# Fitting a minibinder to the strand and helix of a STAS/SEC14 domain

A site where a β-strand lies beside a helix poses a mixed chemical problem. A binder has to satisfy backbone hydrogen bonds, cover greasy side chains and accommodate the charges between them, all in one pose. Here the target is a STAS/SEC14 domain-containing protein from Lysobacter, and the binder is a 92-residue miniprotein.

Target sequence: MLIEPEPHSLMIDGSSFQIEFRREGDRLWASVTGVTGTLQSTMDYWSMIASETVRAGVALLLVVDHTSGAMLTPDELEVFIGHLAQLGLEQVRTAYVGANLARSAQHETTEILARERGMVARAFNHQSEASLWLRHGER

Starting binder: SYDAYLEAAAEAAARRVDRRLRERRRRRRRRDGGPDNTVIRVSYNPPSSNSPFSFYIARLEYALLMIDEEDSDDEELEDMREELEALLRLMQ

Here is the predicted structure of the unmutated complex.
């Protein structure tokens, strides 16, 4: 059963992705749907997630990615990580769940690069694993 | 370059908005004492794929939407709104 307060609707016509945010104590849950597969759209939704995380003042972030689309090239991934590292998430334990298993290798590479930049972040295939990792506080 | 200056200015302005809104939320929590379990839904249509500023435009647009959602007469937030709008005009 999902009991929600009246949602704050932030709609822009003709969207290529949608994000639903839910704050649950000291955790922000973000679910992304739609079609992405460009560097721009990937950077766009992460910047919005990061902004909301900072605004909410939470220590824990769970991102569930239901999007589809092409993978980023290695050069694009480097650009993305450079921007991601500047978004204010350095003190936020971040779990990413990629629903599209065809992208698992990119997600693992992204995790490595993010951790090299000092983020406390991991990628998972299942939300239950991500939730467990967020609660236990291990690196 | 002028483009790098605009990009840095947009990043800095958006971060200031995020921090100001976080500060306001913390004051409300101390005053009211309750949890904040707000649900927010965002749909986004990216700008033209040819813009070199598209990432920063999205970041500024989200910050503006968050200021609107705060719906306050905070003078500092209104000054920030004006700065974000000016940056957007320069990037378009």
């Amino acid at each position: 059963m999902l009991i929600e307060p009246e949602p704050h609707s932030l709609m822009i016509d003709g969207s290529s992705f949608q994000i639903e945010f839910r704050r649950e104590g000291d955790r922000l849950w973000a679910s992304v749907t739609g079609v992405t597969g460009t560097l721009q759209s990937t950077m766009d939704y992460w910047s919005m997630i990061a902004s909301e995380t900072v605004r909410a003042g939470v220590a824990l972030l769970l991102v569930v990615d239901h999007t589809s689309g092409a993978m980023l090239t290695p050069d694009e991934l480097e650009v993305f990580i450079g921007h991601l590292a500047q978004l204010g998430l350095e003190q936020v334990r971040t779990a990413y769940v990629g629903a599209n298993l065809a992208r698992s290798a990119q997600h693992e590479t992204t995790e490595i690069l993010a951790r090299e930049r000092g983020m406390v972040a991991r990628a998972f295939n299942h939300q239950s694993e991500a939730s467990l990792w967020l609660r236990h506080g291990e690196r | 370059s002028y483009d790098a200056y605009l990009e840095a200015a947009a990043e800095a302005a958006a971060r200031r908005v995020d921090r100001r809104l976080r500060e306001r939320r913390r004051r409300r929590r101390r005053r009211d004492g309750g949890p904040d379990n707000t649900v927010i839904r965002v749909s986004y249509n990216p700008p033209s794929s040819n813009s070199p500023f598209s990432f920063y435009i999205a970041r500024l647009e989200y910050a503006l939407l968050m200021i609107d959602e705060e719906d306050s007469d905070d003078e500092e937030l209104e000054d920030m709104r004006e700065e974000l709008e000016a940056l957007l005009r320069l990037m378009q």

Every structure and outcome below is computed, and none has been checked by experiment.

The binder approaches with two helices and a strand. Each design is made from the running best and compared with it. Substitutions are always in the binder, and the target's residues are identified as such.

## The helix face and the strand edge

How should Asp18Ser/Val39Ala/Tyr62Arg rank against the starting binder? Asp18, on the first helix, hydrogen-bonds to target Ser51, and Val39, on the strand, touches target Arg22. Tyr62, on the second helix, covers target Met48 and Ser51 and hydrogen-bonds to target Glu52.

It is predicted to rank far below, with no reliable pose. Putting a charge where a ring covered methionine may be costly, but the other substitutions could share the blame.

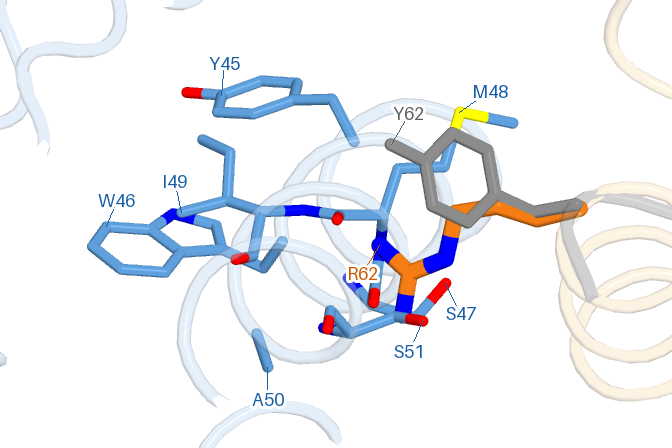
Tyr62Arg laid onto the earlier pose near target Ser47, Met48 and Ser51, with the old side chain gray, the new one orange and target residues blue. These views use one predicted model apiece and draw its polar contacts as dashes; the text follows the consensus of the predictions, so the two can differ.

Would you expect Arg41Phe/Ser43Gln/Tyr62Gln to destabilise the complex? Arg41 forms a salt bridge with target Glu20, Ser43 makes a backbone hydrogen bond with target Leu10, and Tyr62 lies over target Met48.

Yes, the complex is likely much less stable, and no convincing arrangement emerges. The design removes both a charge pair and an aromatic ring, and either loss could matter.

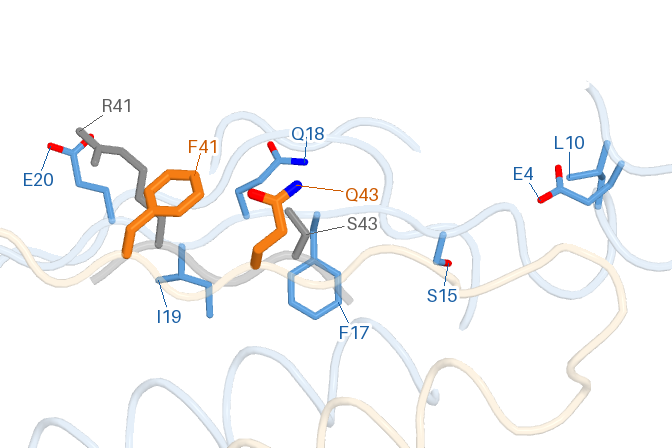
Arg41Phe and Ser43Gln with target Leu10, Phe17, Gln18, Ile19 and Glu20.

Is Thr38Glu/Asn45Gln/Tyr62Phe enhancing, neutral or detrimental? In the loops flanking the strand, Thr38 only grazes target Phe21, Arg22 and Arg23, while Asn45 hydrogen-bonds to the backbone of target Asp13. Tyr62 still bonds to target Glu52.

It is strongly enhancing in the prediction and becomes the running best. Glu38 pairs its backbone with target Arg23, Gln45 touches target Gly14, and Phe62 contacts target Met48, Ser51 and Arg55. Binder Asp18 and Arg25 gain salt bridges to target Arg55 and Glu52, respectively. Longer strand pairing and a less polar ring may both help, though neither is isolated.

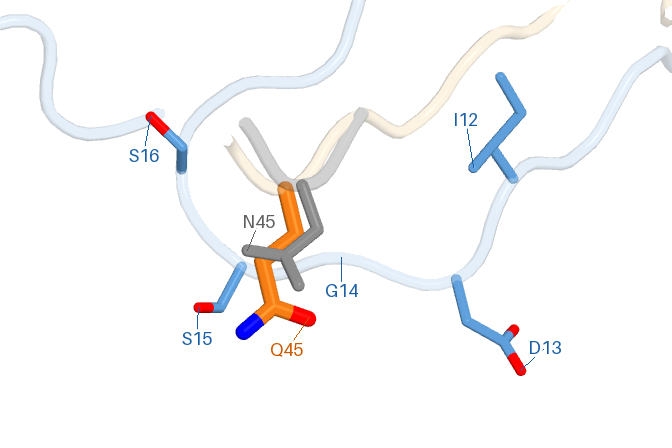
Asn45Gln beside the target stretch from Ile12 to Ser16.

Where should Arg29Met/Gln45His/Ala58Glu rank? Arg29 lies against the like-charged target Arg23, Gln45 touches target Gly14, and Ala58, on the second helix, rests on target Asp44.

The prediction puts it far below the running best, without a settled pose. One plausible cause is that Glu58 brings bulk and negative charge up against an aspartate.

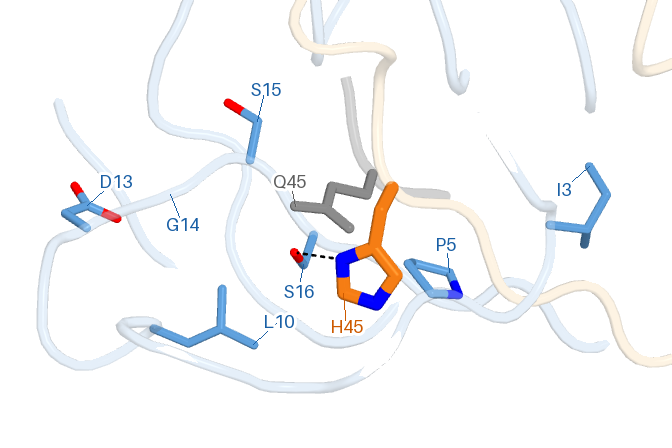
Gln45His near target Asp13, Gly14, Ser15 and Ser16.

Would Ile40Val/Ser43Thr/Phe62Tyr destabilise the complex? Ile40 touches target Leu10 and Phe21, Ser43 contacts target Met11 and Ile12, and Phe62 spans target Met48, Ser51 and Arg55.

Yes, a large loss of stability is predicted. Val40 keeps its hold on target Phe21 but loses Leu10, Thr43 meets target residues 12 to 14, and Tyr62 no longer reaches target Arg55. A smaller strand side chain or the restored hydroxyl may loosen the fit.

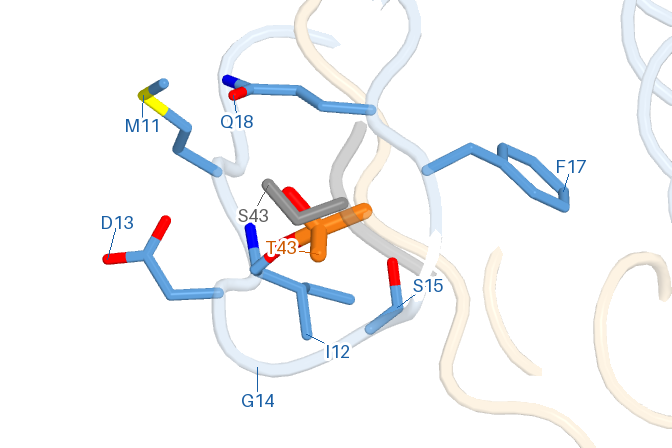
Ser43Thr with target Met11, Ile12, Asp13 and Gly14.

## Bulky side chains on the second helix and strand

How would you classify the effect of Leu65Phe on affinity? Leu65, on the second helix, touches target Leu10 and Ile12.

It is predicted to be enhancing, and this design is the new running best. Yet Phe65 has no persistent contact with the target, and binder Tyr44 loses its contacts with target Ile12 and Ser16. The contacts do not explain the gain.

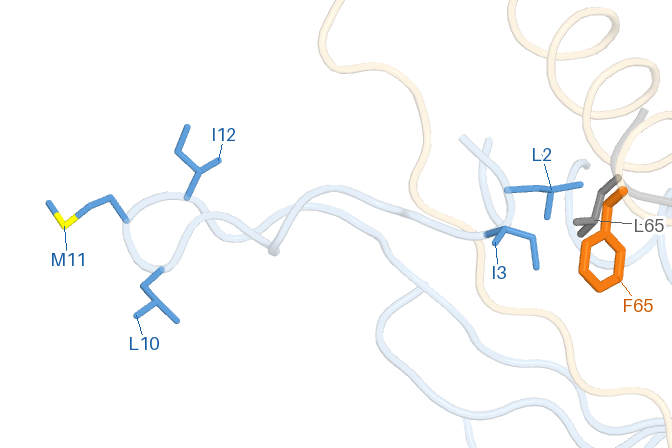
Leu65Phe with target Leu2, Ile3, Leu10, Met11 and Ile12.

How should Tyr44Lys rank against the running best? Tyr44, at the end of the strand, pairs its backbone with target Phe17 and lays its ring against target Phe17 and Met48.

It falls far below in the prediction and finds no dependable pose. Lysine could make the same backbone bond, so the likely problem is exchanging a broad ring for a flexible, charged chain at a hydrophobic spot.

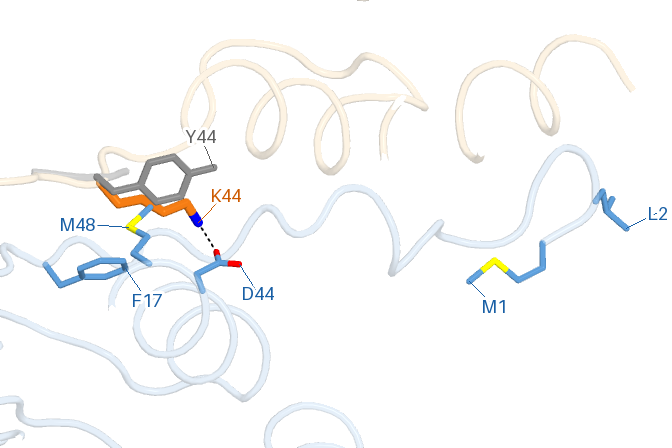
Tyr44Lys near target Phe17, Asp44 and Met48.

## The strand and its flanking loops

Would you expect Arg41Leu/Gln45His/Met66Ile to destabilise the complex? Arg41 is salt-bridged to target Glu20, Gln45 skims target Ser15 and Ser16, and Met66, on the second helix, leans on target Arg55.

Yes, it is likely to be far less stable. Leu41 still touches target Glu20 but cannot pair with its charge. His45 meets target Gly14 and Ile66 stays on target Arg55, which loses its contacts with binder Asp18 and Phe62. The missing salt bridges may account for the drop.

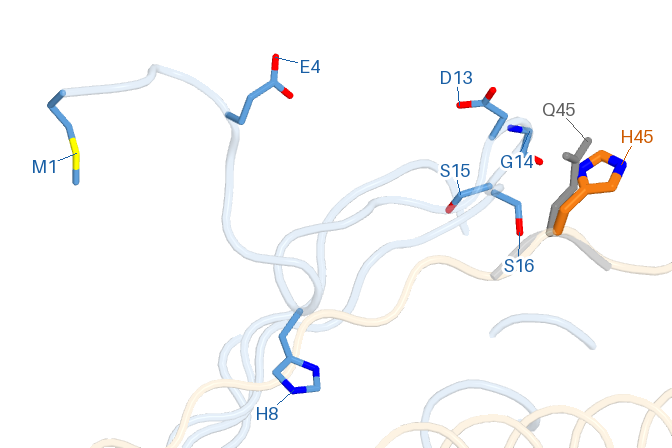
Gln45His with target Asp13, Gly14, Ser15 and Ser16.

Is Glu38Leu/Arg41Glu/Gln45Asp enhancing, neutral or detrimental? Glu38 and Gln45 now touch the target only lightly, and Arg41 pairs with target Glu20.

It is predicted to be strongly detrimental, leaving the binder's placement uncertain. Glu41 would turn attraction to target Glu20 into repulsion, a plausible contributor.

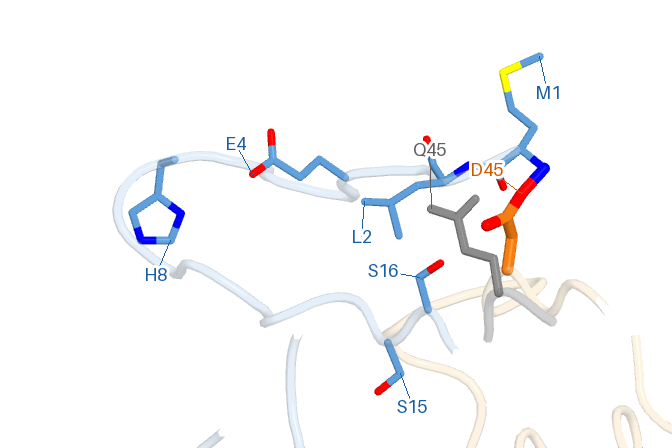
Gln45Asp near target Glu4, His8, Ser15 and Ser16.

Where does Asn37Ile/Arg41Pro/Tyr44Ala belong in the ranking? Asn37 brushes target Arg22 and Arg23, Arg41 holds target Glu20, and Tyr44 covers target Phe17 and Met48.

Its computed place is far below the running best, with no trustworthy pose. Proline lacks a backbone NH and tends to disrupt strands, while alanine would leave the hydrophobic patch uncovered. Either might be enough.

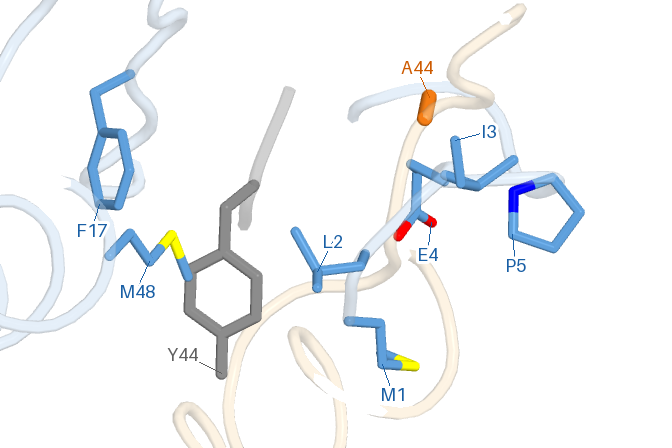
Tyr44Ala laid onto the earlier pose, with target Phe17 and Met48.

## The first helix and the strand

Would Asp18Leu destabilise the complex? Asp18 hydrogen-bonds to target Ser51 and forms a salt bridge with target Arg55.

Yes, the predicted destabilisation is large. Leu18 touches both residues but can make neither polar interaction. Binder Arg25 also loses its salt bridge to target Glu52, and binder Arg15 its hydrogen bond to target Gln86. In this setting, nonpolar contact apparently fails to repay those losses.

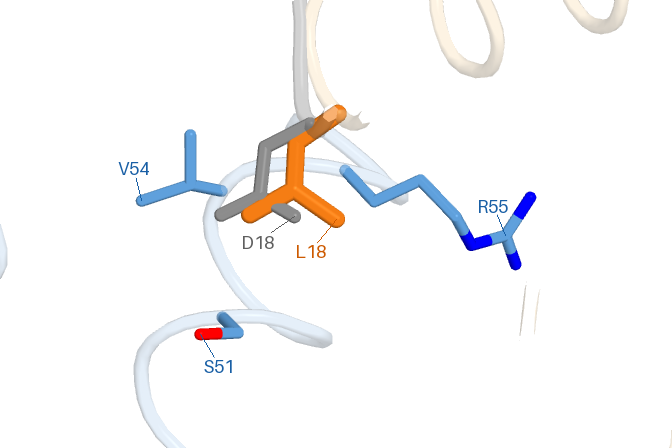
Asp18Leu with target Ser51, Val54 and Arg55.

How would you classify Arg29His/Gln45Arg/Glu61Ile? Arg29 sits against target Arg23, Gln45 grazes target Ser15 and Ser16, and Glu61, on the second helix, makes no lasting target contact.

The modelled effect is strongly detrimental, and no clear pose is found. The old contacts offer little explanation, since none looks especially valuable.

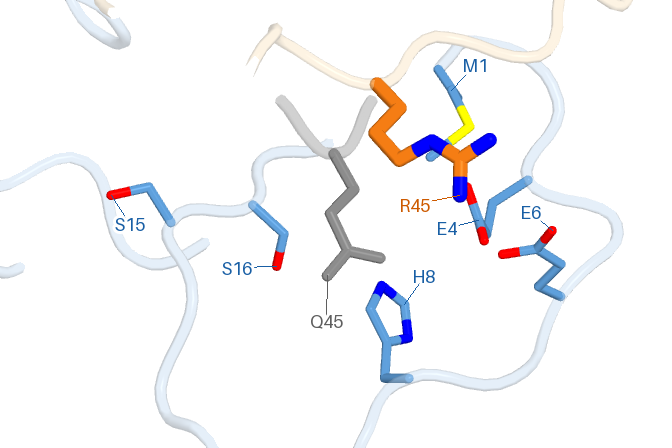
Gln45Arg laid onto the earlier pose near target Glu4, Glu6, Ser15 and Ser16.

How should Val39Lys/Arg41Leu/Val42Ile rank? Val39 touches target Glu20 and Arg22, Arg41 pairs with target Glu20, and Val42 makes a backbone hydrogen bond with target Ile19.

It is predicted to rank far below the running best. Lys39 takes over the salt bridge to target Glu20, which Leu41 merely touches. Ile42 keeps the backbone bond and reaches target Phe21, but binder Ala58 loses target Asp44. A relocated charge may be a poor replacement for Arg41, or the bulkier Ile42 may shift the fit.

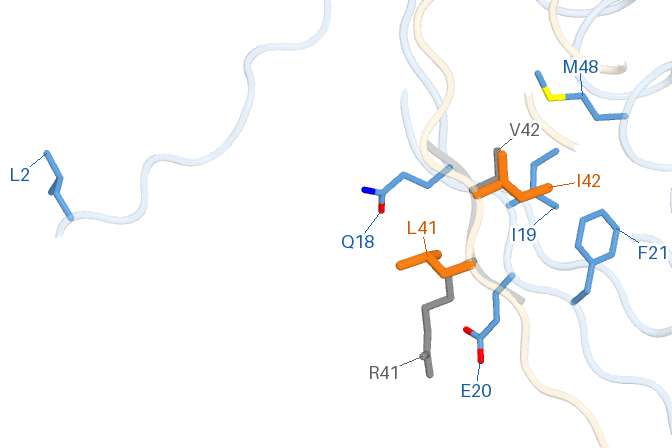
Val42Ile and Arg41Leu with target Ile19, Glu20, Phe21 and Met48.

Would you expect Asp18Leu/Ser43Thr/Met66Leu to destabilise the complex? Asp18 bonds to target Ser51 and Arg55, Ser43 lightly touches target Phe17 and Gln18, and Met66 rests on target Arg55.

No, the complex is likely stabilised, and this becomes the running best. Leu18 now lies against target Ser51 and Val54, Thr43 contacts target Gln18, and Leu66 stays on target Arg55. Asp18Leu fared badly alone, so its companions appear to compensate or to change its fit. Threonine's preference for strands may help, although Ser43Thr also appeared in an earlier losing design.

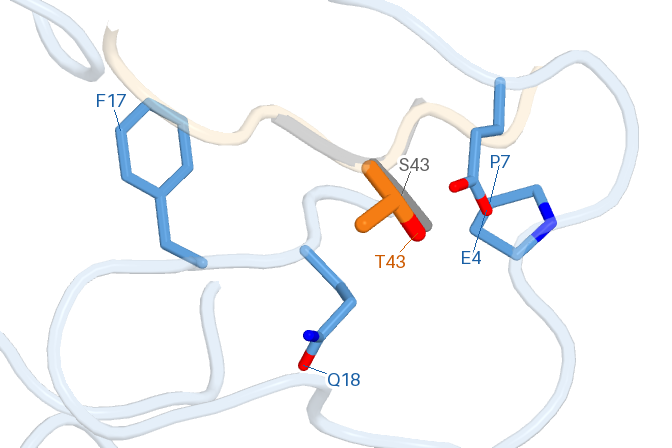
Ser43Thr beside target Phe17 and Gln18.

## The second helix and nearby loops

Is Ser54Asp enhancing, neutral or detrimental? Ser54, on the second helix, touches target Gln40.

It is predicted to be detrimental. Asp54 keeps that contact, but binder Arg59 loses its hydrogen bonds to target Ser47 and Ser51, and binder Asp36 loses one to target Arg23. The new negative charge may be unwelcome near target Asp44, a helical turn from Gln40.

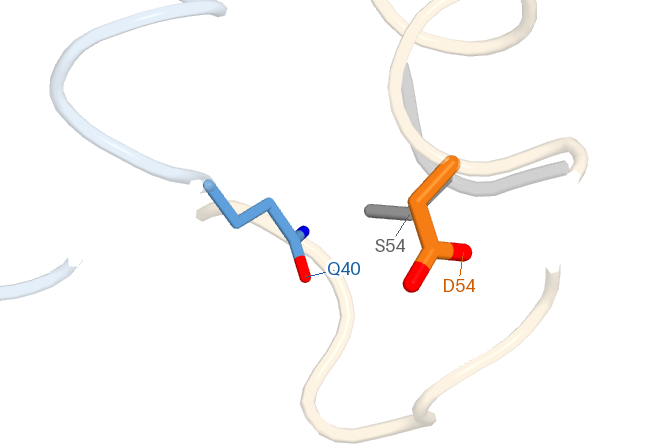
Ser54Asp beside target Gln40.

Where should Ser48Pro rank? Ser48 sits in the loop after the strand and has no regular contact with the target.

It comes out about level in the prediction, so the running best is kept. Pro48 also stays clear of the target, and the loop presumably tolerates its stiffer backbone.

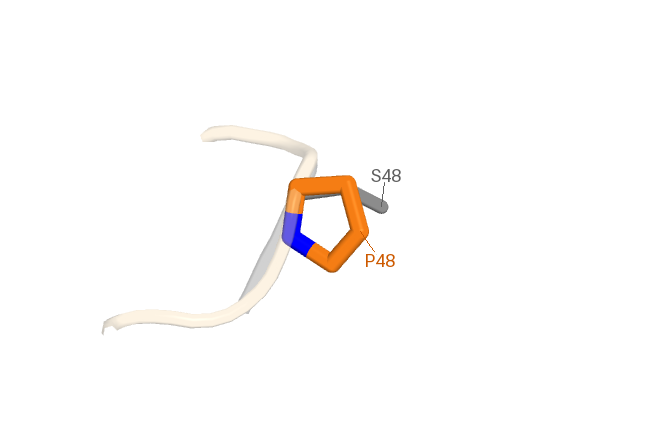
Ser48Pro, with no target residue close enough to be drawn.

Would Arg41Asn/Gln45Asn/Phe62Tyr destabilise the complex? Arg41 pairs with target Glu20, Gln45 grazes target Ser16, and Phe62 nestles among target Phe21, Met48, Ser51 and Glu52.

Yes, it is likely much less stable. Asn41 touches target Glu20 without a salt bridge, Asn45 meets target Met11, and Tyr62 adds a hydrogen bond to target Glu52. That bond apparently cannot offset the lost charge pair, or the possible cost of burying a hydroxyl.

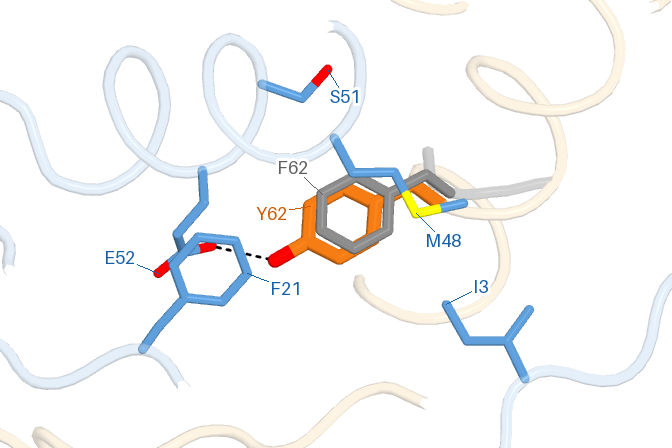
Phe62Tyr with target Phe21, Met48, Ser51 and Glu52.

How would you classify Asp36Ser/Ala58Val/Phe62Asp? Asp36, in the loop before the strand, forms a salt bridge with target Arg23. Ala58 rests on target Asp44, and Phe62 fills the space by target Phe21 and Met48.

The predicted effect is strongly detrimental, with no credible pose. Asp62 would put a negative charge in a greasy patch beside target Glu52. The lost salt bridge and the bulkier Val58 may add to the damage.

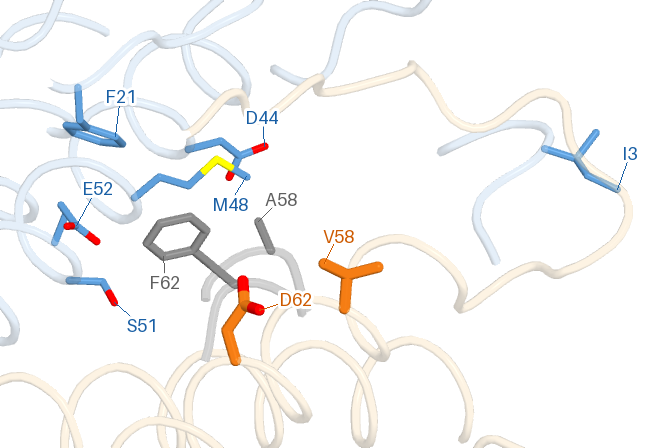
Phe62Asp and Ala58Val with target Phe21, Asp44, Met48 and Glu52.

How should Gln45Ala rank against the running best? Gln45 makes only glancing contact with target Ser16.

It is predicted to be about level, and is not carried forward. Ala45 just brushes target Ser15 and Ser16, which suggests that the glutamine side chain contributes little here.

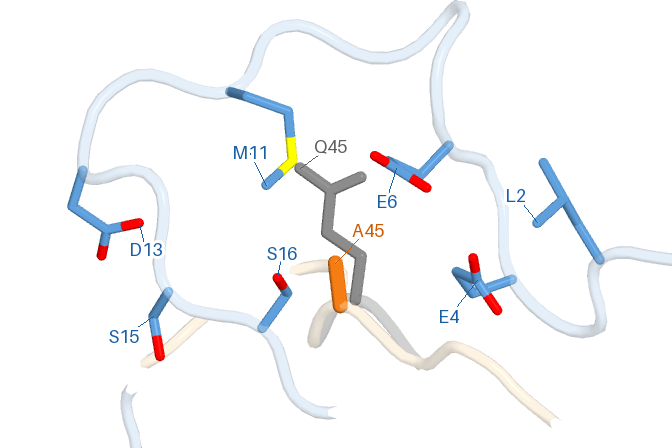
Gln45Ala near target Asp13, Ser15 and Ser16.

## The whole interface

The best design overall carries Asp18Leu/Thr38Glu/Ser43Thr/Asn45Gln/Tyr62Phe/Leu65Phe/Met66Leu. It is predicted to bind far better than the starting binder, and its interface is modelled with confidence.

Final binder: SYDAYLEAAAEAAARRVLRRLRERRRRRRRRDGGPDNEVIRVTYQPPSSNSPFSFYIARLEFALFLIDEEDSDDEELEDMREELEALLRLMQ

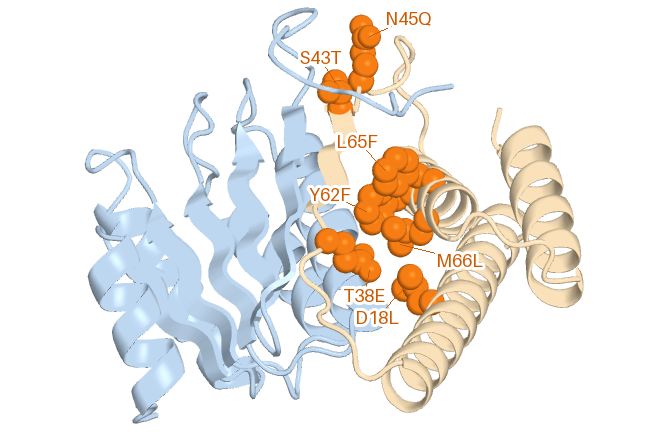
The final complex, with the target pale blue, the binder pale orange and the side chains that differ from the start as orange spheres.

The predictions favor a binder strand whose backbone pairs with target Phe17, Ile19, Phe21 and Arg23, flanked by aromatic side chains. Tyr44 covers target Phe17 and Met48, and has the most direct support. Phe62 sits between target Phe21 and Met48, while Phe55, never varied, covers target Met43, Ser47 and His83.

Around this core, the predictions favor complementary charges: Arg41 for target Glu20, Asp36 for target Arg23 and Glu38 for target Arg55. Every design that replaces Arg41 ranks far lower, though always with other substitutions present. Small, uncharged residues at binder positions 54 and 58 appear to suit target Gln40 and Asp44. Leu18 is favored only in combination with Thr43 and Leu66, and Phe65 helps for reasons the contacts do not reveal. The loop tolerates Ala45 or Pro48 without gain.

The predictions argue against losing the ring at binder position 44, placing a polar or charged side chain at 62, putting proline in the strand, and bringing acidic residues near target Glu20 or Asp44.